# Side-chain swaps in a minibinder against a CARDB domain-containing protein

The target is a CARDB domain-containing protein from a marine sediment metagenome.

Target sequence: MRPQIEMKGIRWLESEDPTFEAGEVRTAIAQMTNPTAKAFSYTAELYLDVTKVATSGPIAFSLAPGETKPISFPVTMPAFEGTFPVYLDAFVGVELVGAFQATEDVTLVVTPAIIIGPITWE

Starting binder sequence: DNLSNGNFSPPFMAEAIAVARRVRFRYRFGGKSDRETDAAMRDGARRYAEYEGLRSEELIQRVLELAMEALR

Computed backbone of the complex, before any changes:
């Protein structure tokens, strides 16, 4: 039985619009399914852009035959602006068994801030 | 800086190769042609070199050549 995995979609926790501040920690949630009749243990990584300007690092999980689980991928966004595709690669051992892309890119913005020092009244 | 002189460190080249390899896996997994895949691999490696600060087109092409050769 060859290992397989399917992804039904990627959503960002508590956000309908993947526009985030640079430097934020955001969590992507992917619905991952094992369509086979055998249980497998996977390692997956969700990352922004082919250059991995941001990544969840490897996330380990197991799926029983036919099981679907929501898997969480926390990502620290880089400290710069841009629009990046979002990829998810899944492995069993060293074997790539899935390569997925989110339907929406992540857009990172830097909001200008006015830094107000201590306010003193006399 | 060794990057600007064309002296690519082993970590730099390893990552450029890794980028191209990830693109190759993705394109092959998606059933893309060899021509499409090779073009995308080169584009990925270029993006990495530019992200790391390489601006010389000659040196970028050298990075691409080395990465594609390593994956042959």
């Amino acid at each position: 039985m060859r290992p397989q995995i399917e992804m039904k979609g990627i959503r960002w926790l508590e956000s309908e619009d993947p526009t985030f501040e640079a430097g934020e920690v955001r969590t992507a949630i992917a619905q991952m399914t094992n369509p086979t009749a055998k249980a497998f243990s996977y390692t997956a990584e969700l990352y922004l852009d082919v250059t991995k300007v941001a990544t969840s690092g490897p996330i380990a999980f197991s799926l029983a035959p036919g099981e679907t689980k929501p898997i969480s991928f926390p990502v620290t966004m880089p400290a710069f602006e841009g629009t990046f595709p979002v990829y998810l690669d899944a492995f069993v051992g060293v074997e790539l068994v899935g390569a997925f892309q989110a339907t929406e890119d992540v857009t990172l913005v830097v909001t200008p801030a006015i830094i107000i020092g201590p306010i003193t009244w006399e | 800086d060794n990057l600007s002189n064309g002296n690519f460190s082993p970590p730099f080249m390893a990552e450029a190769i890794a980028v191209a390899r990830r693109v190759r896996f993705r394109y092959r997994f998606g059933g893309k042609s060899d021509r499409e895949t090779d073009a995308a691999m080169r584009d990925g490696a270029r993006r990495y070199a530019e992200y790391e600060g390489l601006r010389s087109e000659e040196l970028i092409q050298r990075v691409l050549e080395l990465a594609m050769e390593a994956l042959r």

Every structure described here, like every gain, loss or unchanged result, is computed rather than measured.

## Around target Asp89 and Val50

The starting binder serves as the template, the best design so far, against which a variant is judged. The first design has lysine in place of Arg26, a binder residue that lies against target Tyr87, forms a salt bridge with Asp89 and hydrogen-bonds to the backbone of Phe100. It ranks far worse, and its position on the target is uncertain. Positive charge alone seems insufficient, perhaps because lysine lacks the broad guanidinium group that lets arginine engage several partners at once.

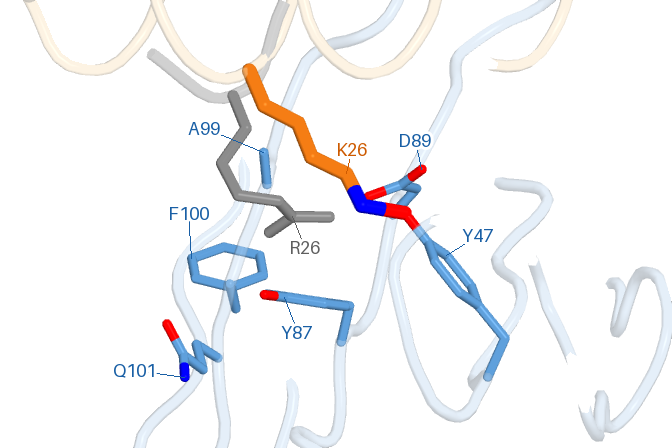
Lysine in place of Arg26 near target Tyr87, Asp89 and Phe100, with the old side chain gray, the new one orange and target residues blue. Throughout, dashed lines are the polar contacts of just the one model drawn; the text follows the consensus of the predictions, so the two can differ.

The next design combines leucine in place of Arg26 with lysine in place of Phe29, whose ring covers target Val97, Gly98 and Ala99. The result is a large predicted loss, with no reliable binding geometry. Removing the salt bridge or putting a charge on a nonpolar patch could each be responsible.

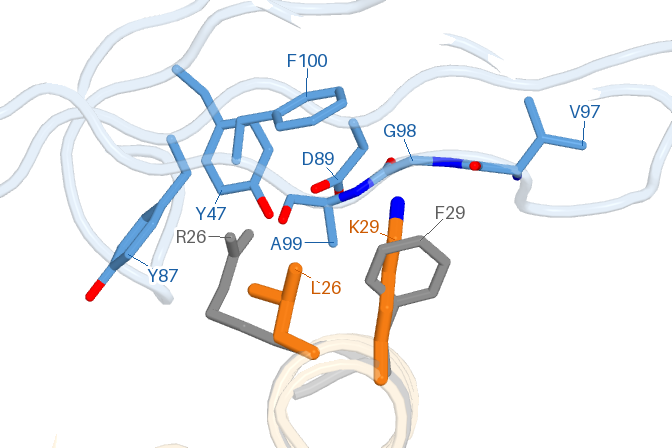
Leucine in place of Arg26 and lysine in place of Phe29, laid onto the template's pose beside target Asp89, Val97, Gly98 and Ala99.

On the binder's second helix, tryptophan goes in place of Gly44, which only grazes target Val50. This design scores far below the template and cannot be placed with confidence. The likely difficulty is room, as a bulky indole may not fit where glycine lets the helix approach the target loop.

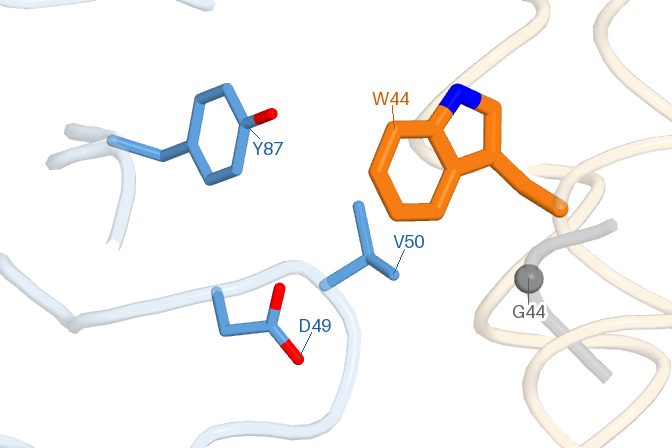
Tryptophan in place of Gly44, with target Asp49, Val50 and Tyr87.

Glutamine in place of Arg22 comes together with phenylalanine in place of Arg26, the partner of target Asp89. Binder Arg22 rests against target Tyr47 and the like-charged Lys52, and hydrogen-bonds to the backbone of Val50. The pair is computed to be strongly unfavorable, and no dependable complex emerges. Phenylalanine cannot supply the salt bridge, although each swap's share of the loss is unknown.

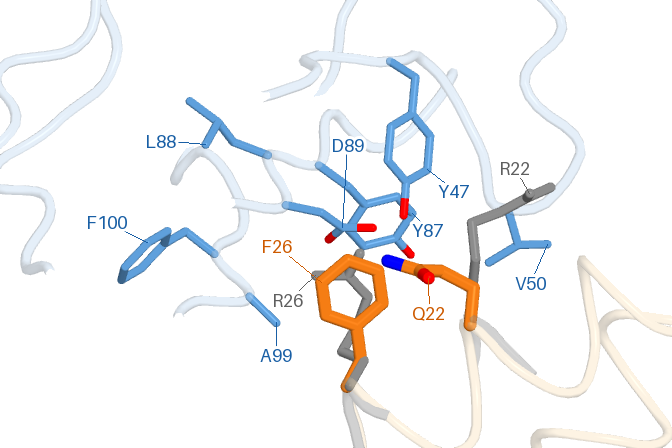
Glutamine in place of Arg22 and phenylalanine in place of Arg26, overlaid on the template's pose near target Tyr47, Val50, Asp89 and Phe100.

## Beside target Thr51 and Val53

Leucine in place of Tyr51 alters a residue of the binder's second helix that contacts target Val53 and Phe80. The design ranks far better and becomes the template. The new leucine sits against target Thr51. A smaller aliphatic side chain may settle beside this loop more easily than a phenol ring, though the contacts alone do not explain so large a gain.

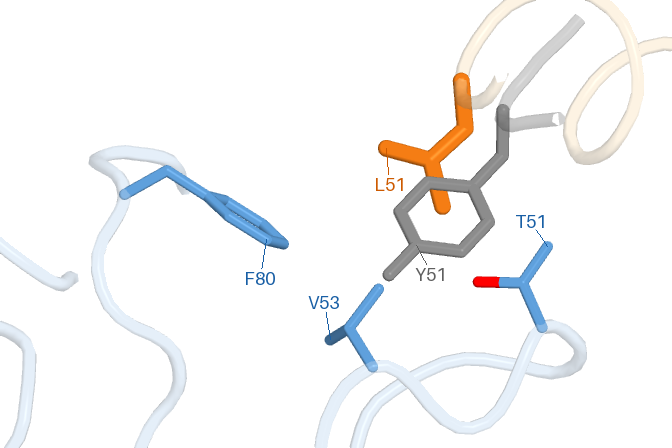
Leucine in place of binder Tyr51, with target Thr51, Val53 and Phe80.

## The first helix across the target strands

With binder Leu51 carried forward, a design takes leucine in place of Arg22 and valine in place of Phe29. In this template the arginine meets target Tyr47, Val50 and Lys52, while the ring spans target Leu96 through Ala99. The variant is a much poorer predicted binder, with no well-defined placement. Trimming both side chains together may remove too much of the helix's support.

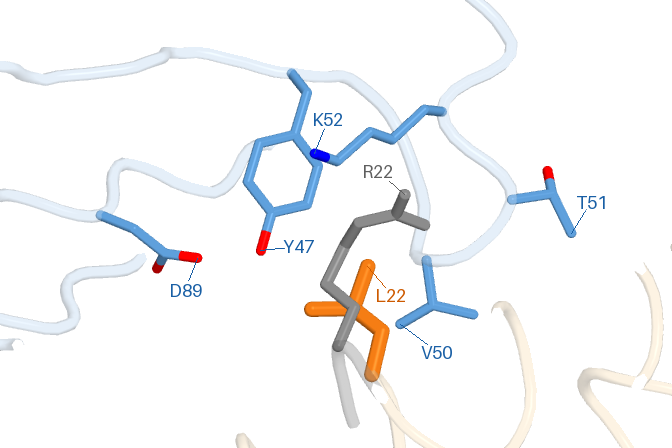
Leucine in place of Arg22, with target Tyr47, Val50 and Lys52.

Leucine in place of Arg26 now appears alone, at a position that contacts target Tyr87, Asp89, Ala99 and Phe100. A large predicted loss follows. Leucine makes only glancing contact with target Tyr47, Asp89 and Ala99, and both the salt bridge and the backbone hydrogen bond are gone. This site appears to need arginine's reach and polar tip.

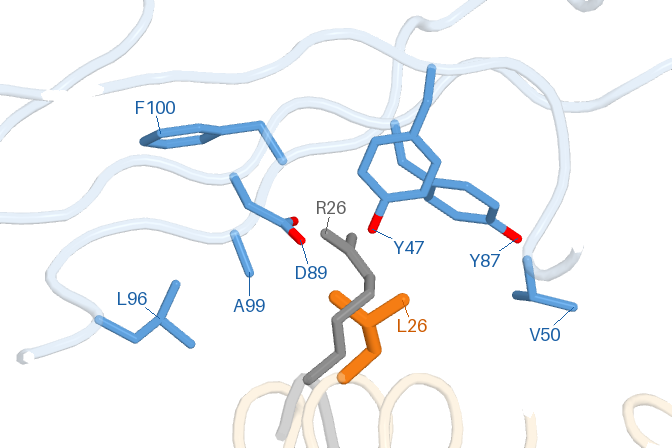
Leucine in place of Arg26, among target Tyr47, Tyr87, Asp89, Ala99 and Phe100.

Another design pairs valine in place of Arg22, beside target Tyr47 and Lys52, with tyrosine in place of Phe29, over the target strand around Gly98. It scores far below the template, and its contacts cannot be assigned reliably. Valine is short and a weak helix former, while tyrosine adds a hydroxyl near a nonpolar surface, so either could contribute.

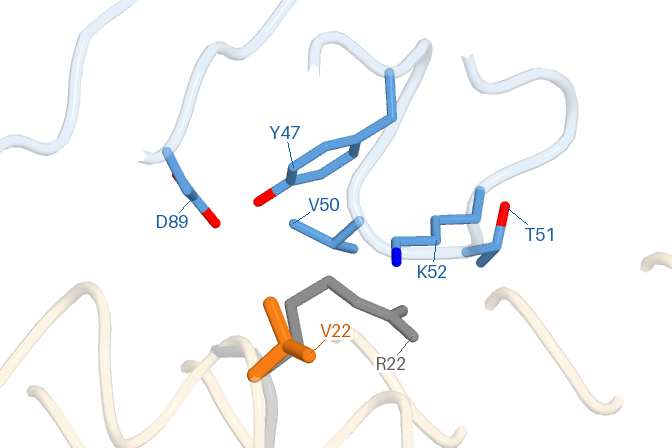
Valine in place of Arg22, superimposed on the template's pose near target Tyr47, Val50 and Lys52.

Isoleucine in place of Arg22 is a single swap of the residue that hydrogen-bonds to the backbone of target Val50. It ranks far worse and yields no convincing arrangement on the target. Beyond the loss of that bond, shape may matter: isoleucine, like valine, branches right next to the backbone, which restricts how it can sit on a helix.

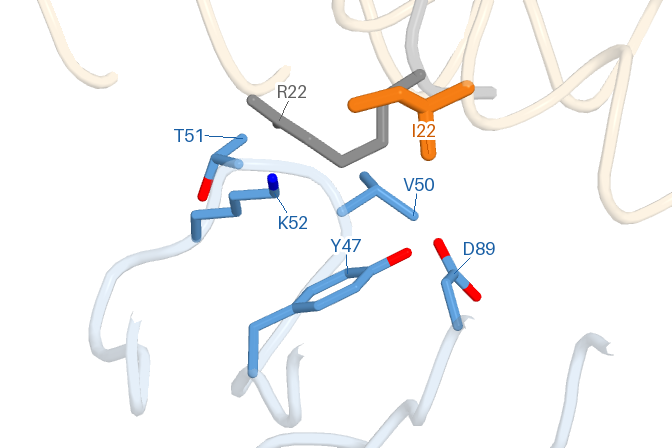
Isoleucine in place of Arg22, with target Tyr47, Val50 and Lys52.

## The binder's N-terminal loop

Valine in place of Leu3 changes a binder loop residue that has no persistent contact with the target. The design ranks about level with the template, and the swap is not kept. Valine makes no lasting contact either, which probably accounts for the result. Elsewhere, binder Tyr48 comes to rest against target Thr51 without evident benefit.

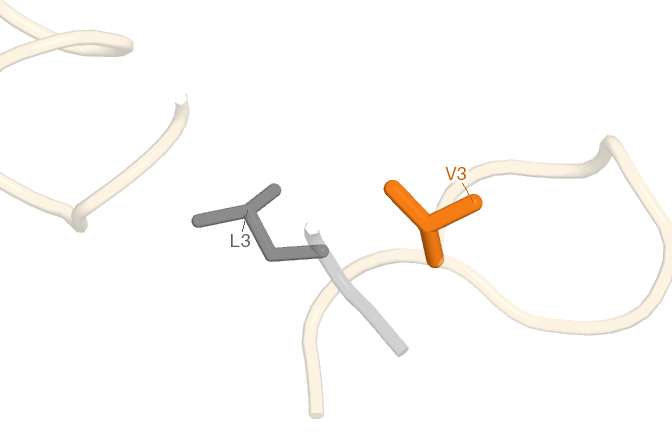
Valine in place of Leu3, with no target residue near enough to be drawn.

## The target-facing sides of both helices

One design carries tryptophan in place of Arg26, the salt-bridge partner of target Asp89, and phenylalanine in place of Gly44, which lightly brushes target Val50 and Thr51. The combination is computed to be highly unfavorable, and the binding mode is unresolved. Loss of the charge pair and crowding by the large rings are both plausible causes.

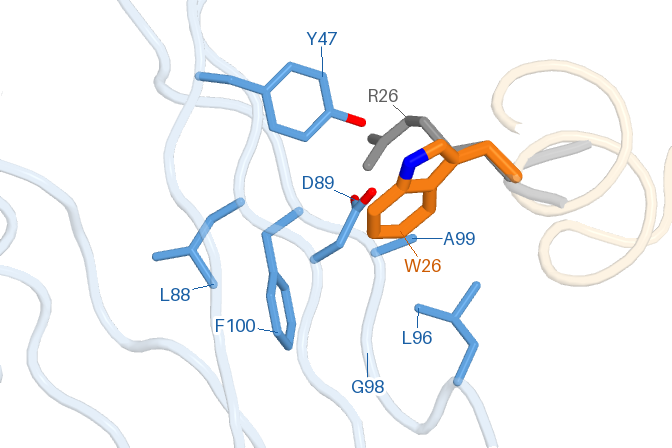
Tryptophan in place of Arg26, laid onto the template's pose near target Asp89, Ala99 and Phe100.

Tryptophan in place of Arg22 is joined by alanine in place of Phe25. The arginine lies along target Tyr47 and Lys52, and the phenylalanine against target Phe91 and Leu96. This design ranks far worse, with no trustworthy model of the complex. The indole may be too large for the space beside the target loop, but the paired swaps leave that unproven.

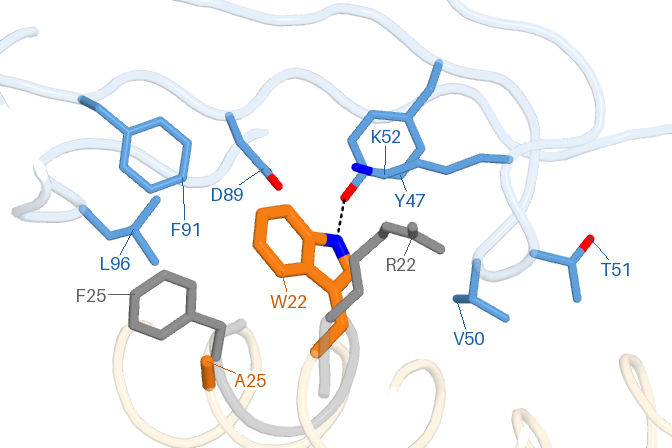
Tryptophan in place of Arg22 and alanine in place of Phe25, with target Tyr47, Lys52, Phe91 and Leu96.

Valine in place of Arg22, next to target Tyr47, is also combined with asparagine in place of Leu51, the binder residue that meets target Thr51. The predicted loss is large, and the binder finds no clear position. A short branched residue on one helix and a polar amide on the other may weaken packing along the same target loop.

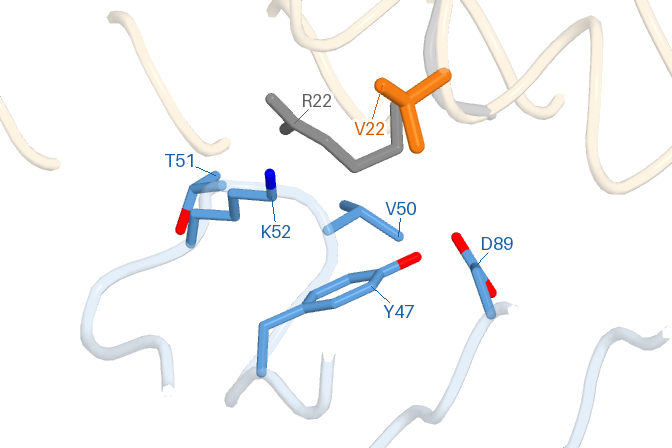
Valine in place of Arg22, overlaid on the template's pose beside target Tyr47, Val50, Thr51 and Lys52.

The following design has alanine in place of Phe25 and asparagine in place of Gly30. The ring contacts target Phe91 and Leu96, whereas the glycine has no regular partner. The design scores above the template and replaces it, so both swaps are carried forward. Binder Ala25 only skims target Leu96, and binder Asn30 just reaches target Ala99. Elsewhere, binder Arg26 adds close packing with target Asp89, as does binder Leu51 with target Val53. Removing the ring may let the binder seat more closely, and replacing glycine may steady the helix, but neither swap can be credited alone.

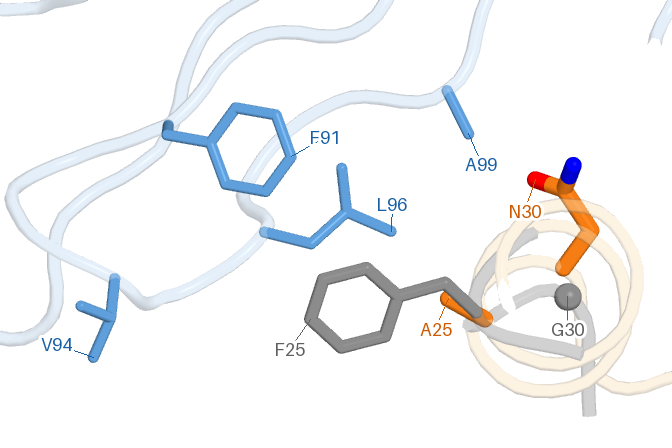
Alanine in place of Phe25 and asparagine in place of Gly30, with target Phe91, Leu96 and Ala99.

## Along the first helix, from target Val50 to Ala99

Tyrosine in place of Val19 enlarges a binder side chain that nestles against target Val50 and Thr51. Compared with the new template, this is a far poorer predicted binder, and no credible docking is obtained. The space against the loop probably suits a compact nonpolar group better than a long aromatic one.

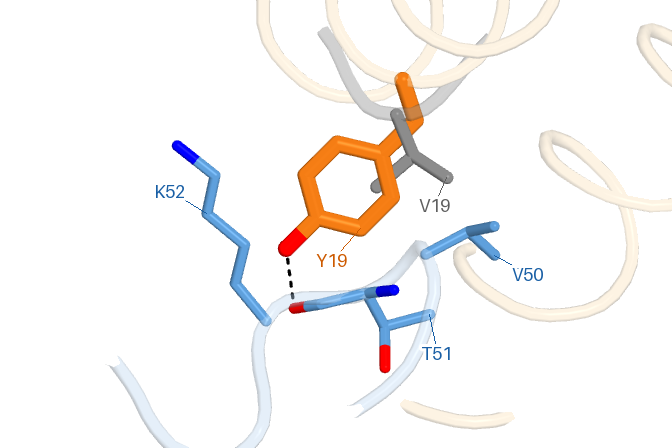
Tyrosine in place of Val19, with target Val50, Thr51 and Lys52.

Glutamate in place of Arg26 and aspartate in place of Asn30 are introduced together. The arginine pairs with target Asp89, and the asparagine has marginal contact with target Ala99. The design scores far below the template, with its orientation undetermined. Repulsion between the glutamate and target Asp89 is a likely cause, though the added aspartate may contribute.

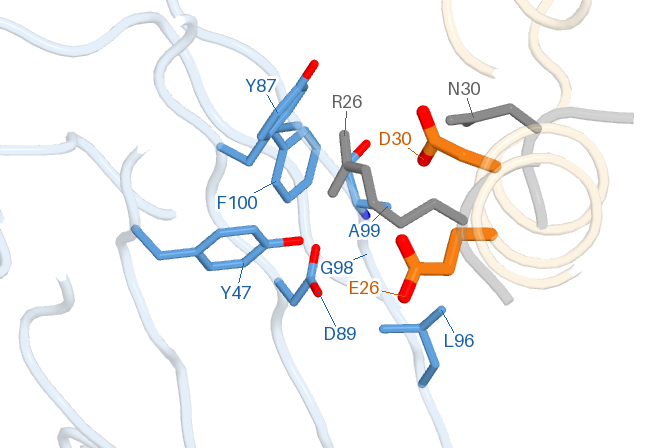
Glutamate in place of Arg26 and aspartate in place of Asn30, with target Tyr87, Asp89, Ala99 and Phe100.

Tryptophan in place of Phe29, which covers target Leu96 through Ala99, is paired with glutamate in place of Asn30, at the edge of that patch. This design ranks worse. Tryptophan covers the same target residues, while glutamate has no stable contact. Binder Arg26 loses its close packing with target Asp89, and binder Leu51 its packing with target Val53, suggesting that the larger ring, the new charge or both disturb the binder's seating.

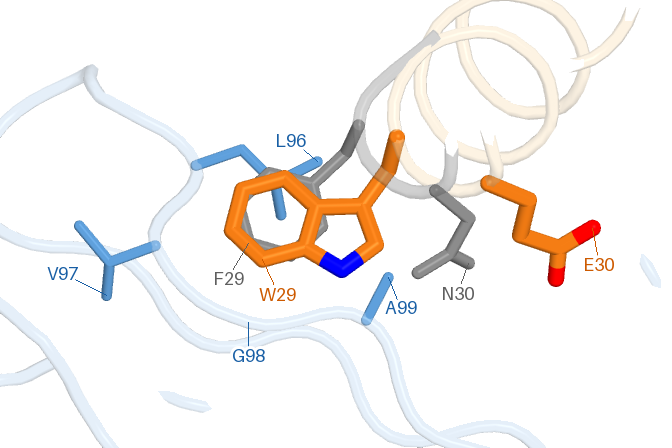
Tryptophan in place of Phe29 and glutamate in place of Asn30, with target Leu96, Val97, Gly98 and Ala99.

Leucine in place of Arg22 is then made alone, replacing the side chain that meets target Tyr47, Val50 and Lys52. The ranking is essentially unchanged, and the template stays. Leucine lies against target Tyr47 and Val50, while binder Val19 loses its packing with target Thr51. Nonpolar contact and relief of repulsion from target Lys52 may offset the missing hydrogen bond. The contrast with isoleucine points to side-chain shape, although the two swaps are made on different templates.

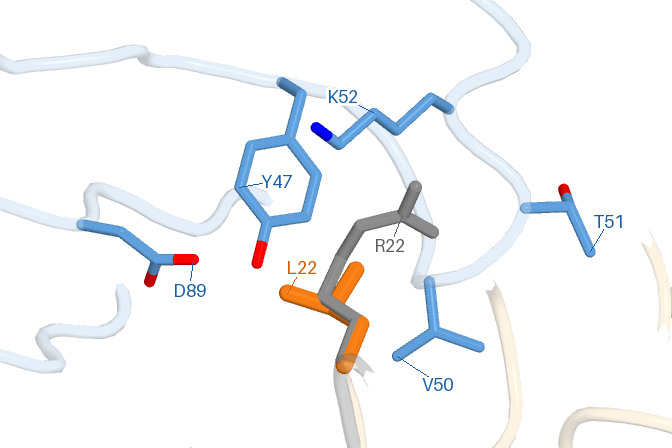
Leucine in place of Arg22, beside target Tyr47, Val50, Thr51 and Lys52.

Threonine in place of Phe29 puts a small side chain where the ring spans target Leu96 through Ala99. The swap is computed to be about neutral and is not adopted. Threonine keeps contact with target Gly98 and Ala99, and binder Val19 again loses its packing with target Thr51. In this template, covering that end of the patch appears to be enough.

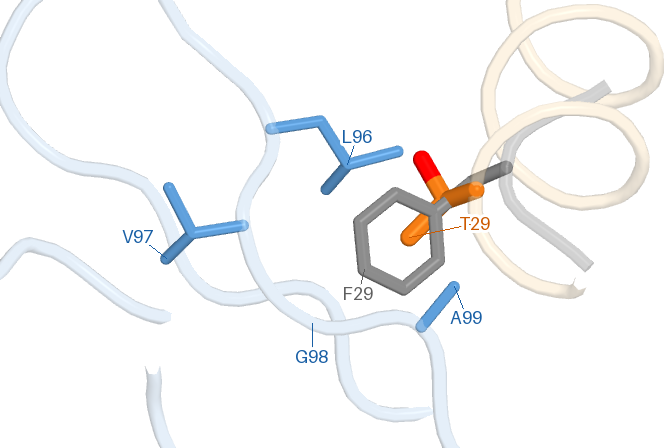
Threonine in place of Phe29, with target Leu96, Val97, Gly98 and Ala99.

## The interface as a whole

The best design overall has alanine in place of Phe25, asparagine in place of Gly30 and leucine in place of Tyr51. It ranks far better than the starting binder, and its interface is predicted with confidence.

Final binder sequence: DNLSNGNFSPPFMAEAIAVARRVRARYRFNGKSDRETDAAMRDGARRYAELEGLRSEELIQRVLELAMEALR

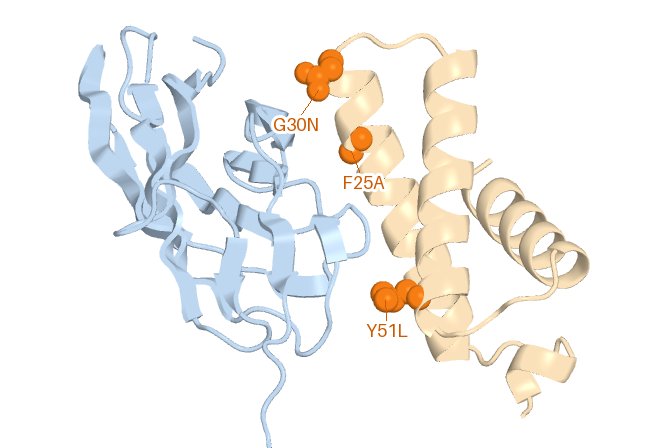
The whole final complex, with the target pale blue, the binder pale orange and the side chains that differ from the start as orange spheres.

The predictions most consistently favor arginine at binder position 26, where it pairs with target Asp89, hydrogen-bonds to the Phe100 backbone and lies against Tyr87 and Ala99. Every design that replaces it, even with lysine, ranks far worse.

Around the target loop, the favored design presents compact nonpolar side chains: binder Val19 and Val23 against target Val50, and leucine rather than tyrosine at binder position 51, against target Val53. Binder Arg47 adds a salt bridge to target Asp49, though neither it nor binder Val23 is varied. Large aromatics at binder positions 19 and 44 are disfavored.

Binder position 22, over target Tyr47, is served by arginine or, in the final template, about equally by leucine, whereas designs with isoleucine or valine there fare badly. At binder position 29, phenylalanine or threonine can cover target Gly98 and Ala99, but the designs that change positions 22 and 29 together show large predicted losses. Alanine at binder position 25 and asparagine at 30 are favored as a pair, and the designs with an acidic residue at 30 rank worse, although each carries another swap. Overall, the predictions favor a well-placed arginine surrounded by closely fitting side chains over added aromatic bulk.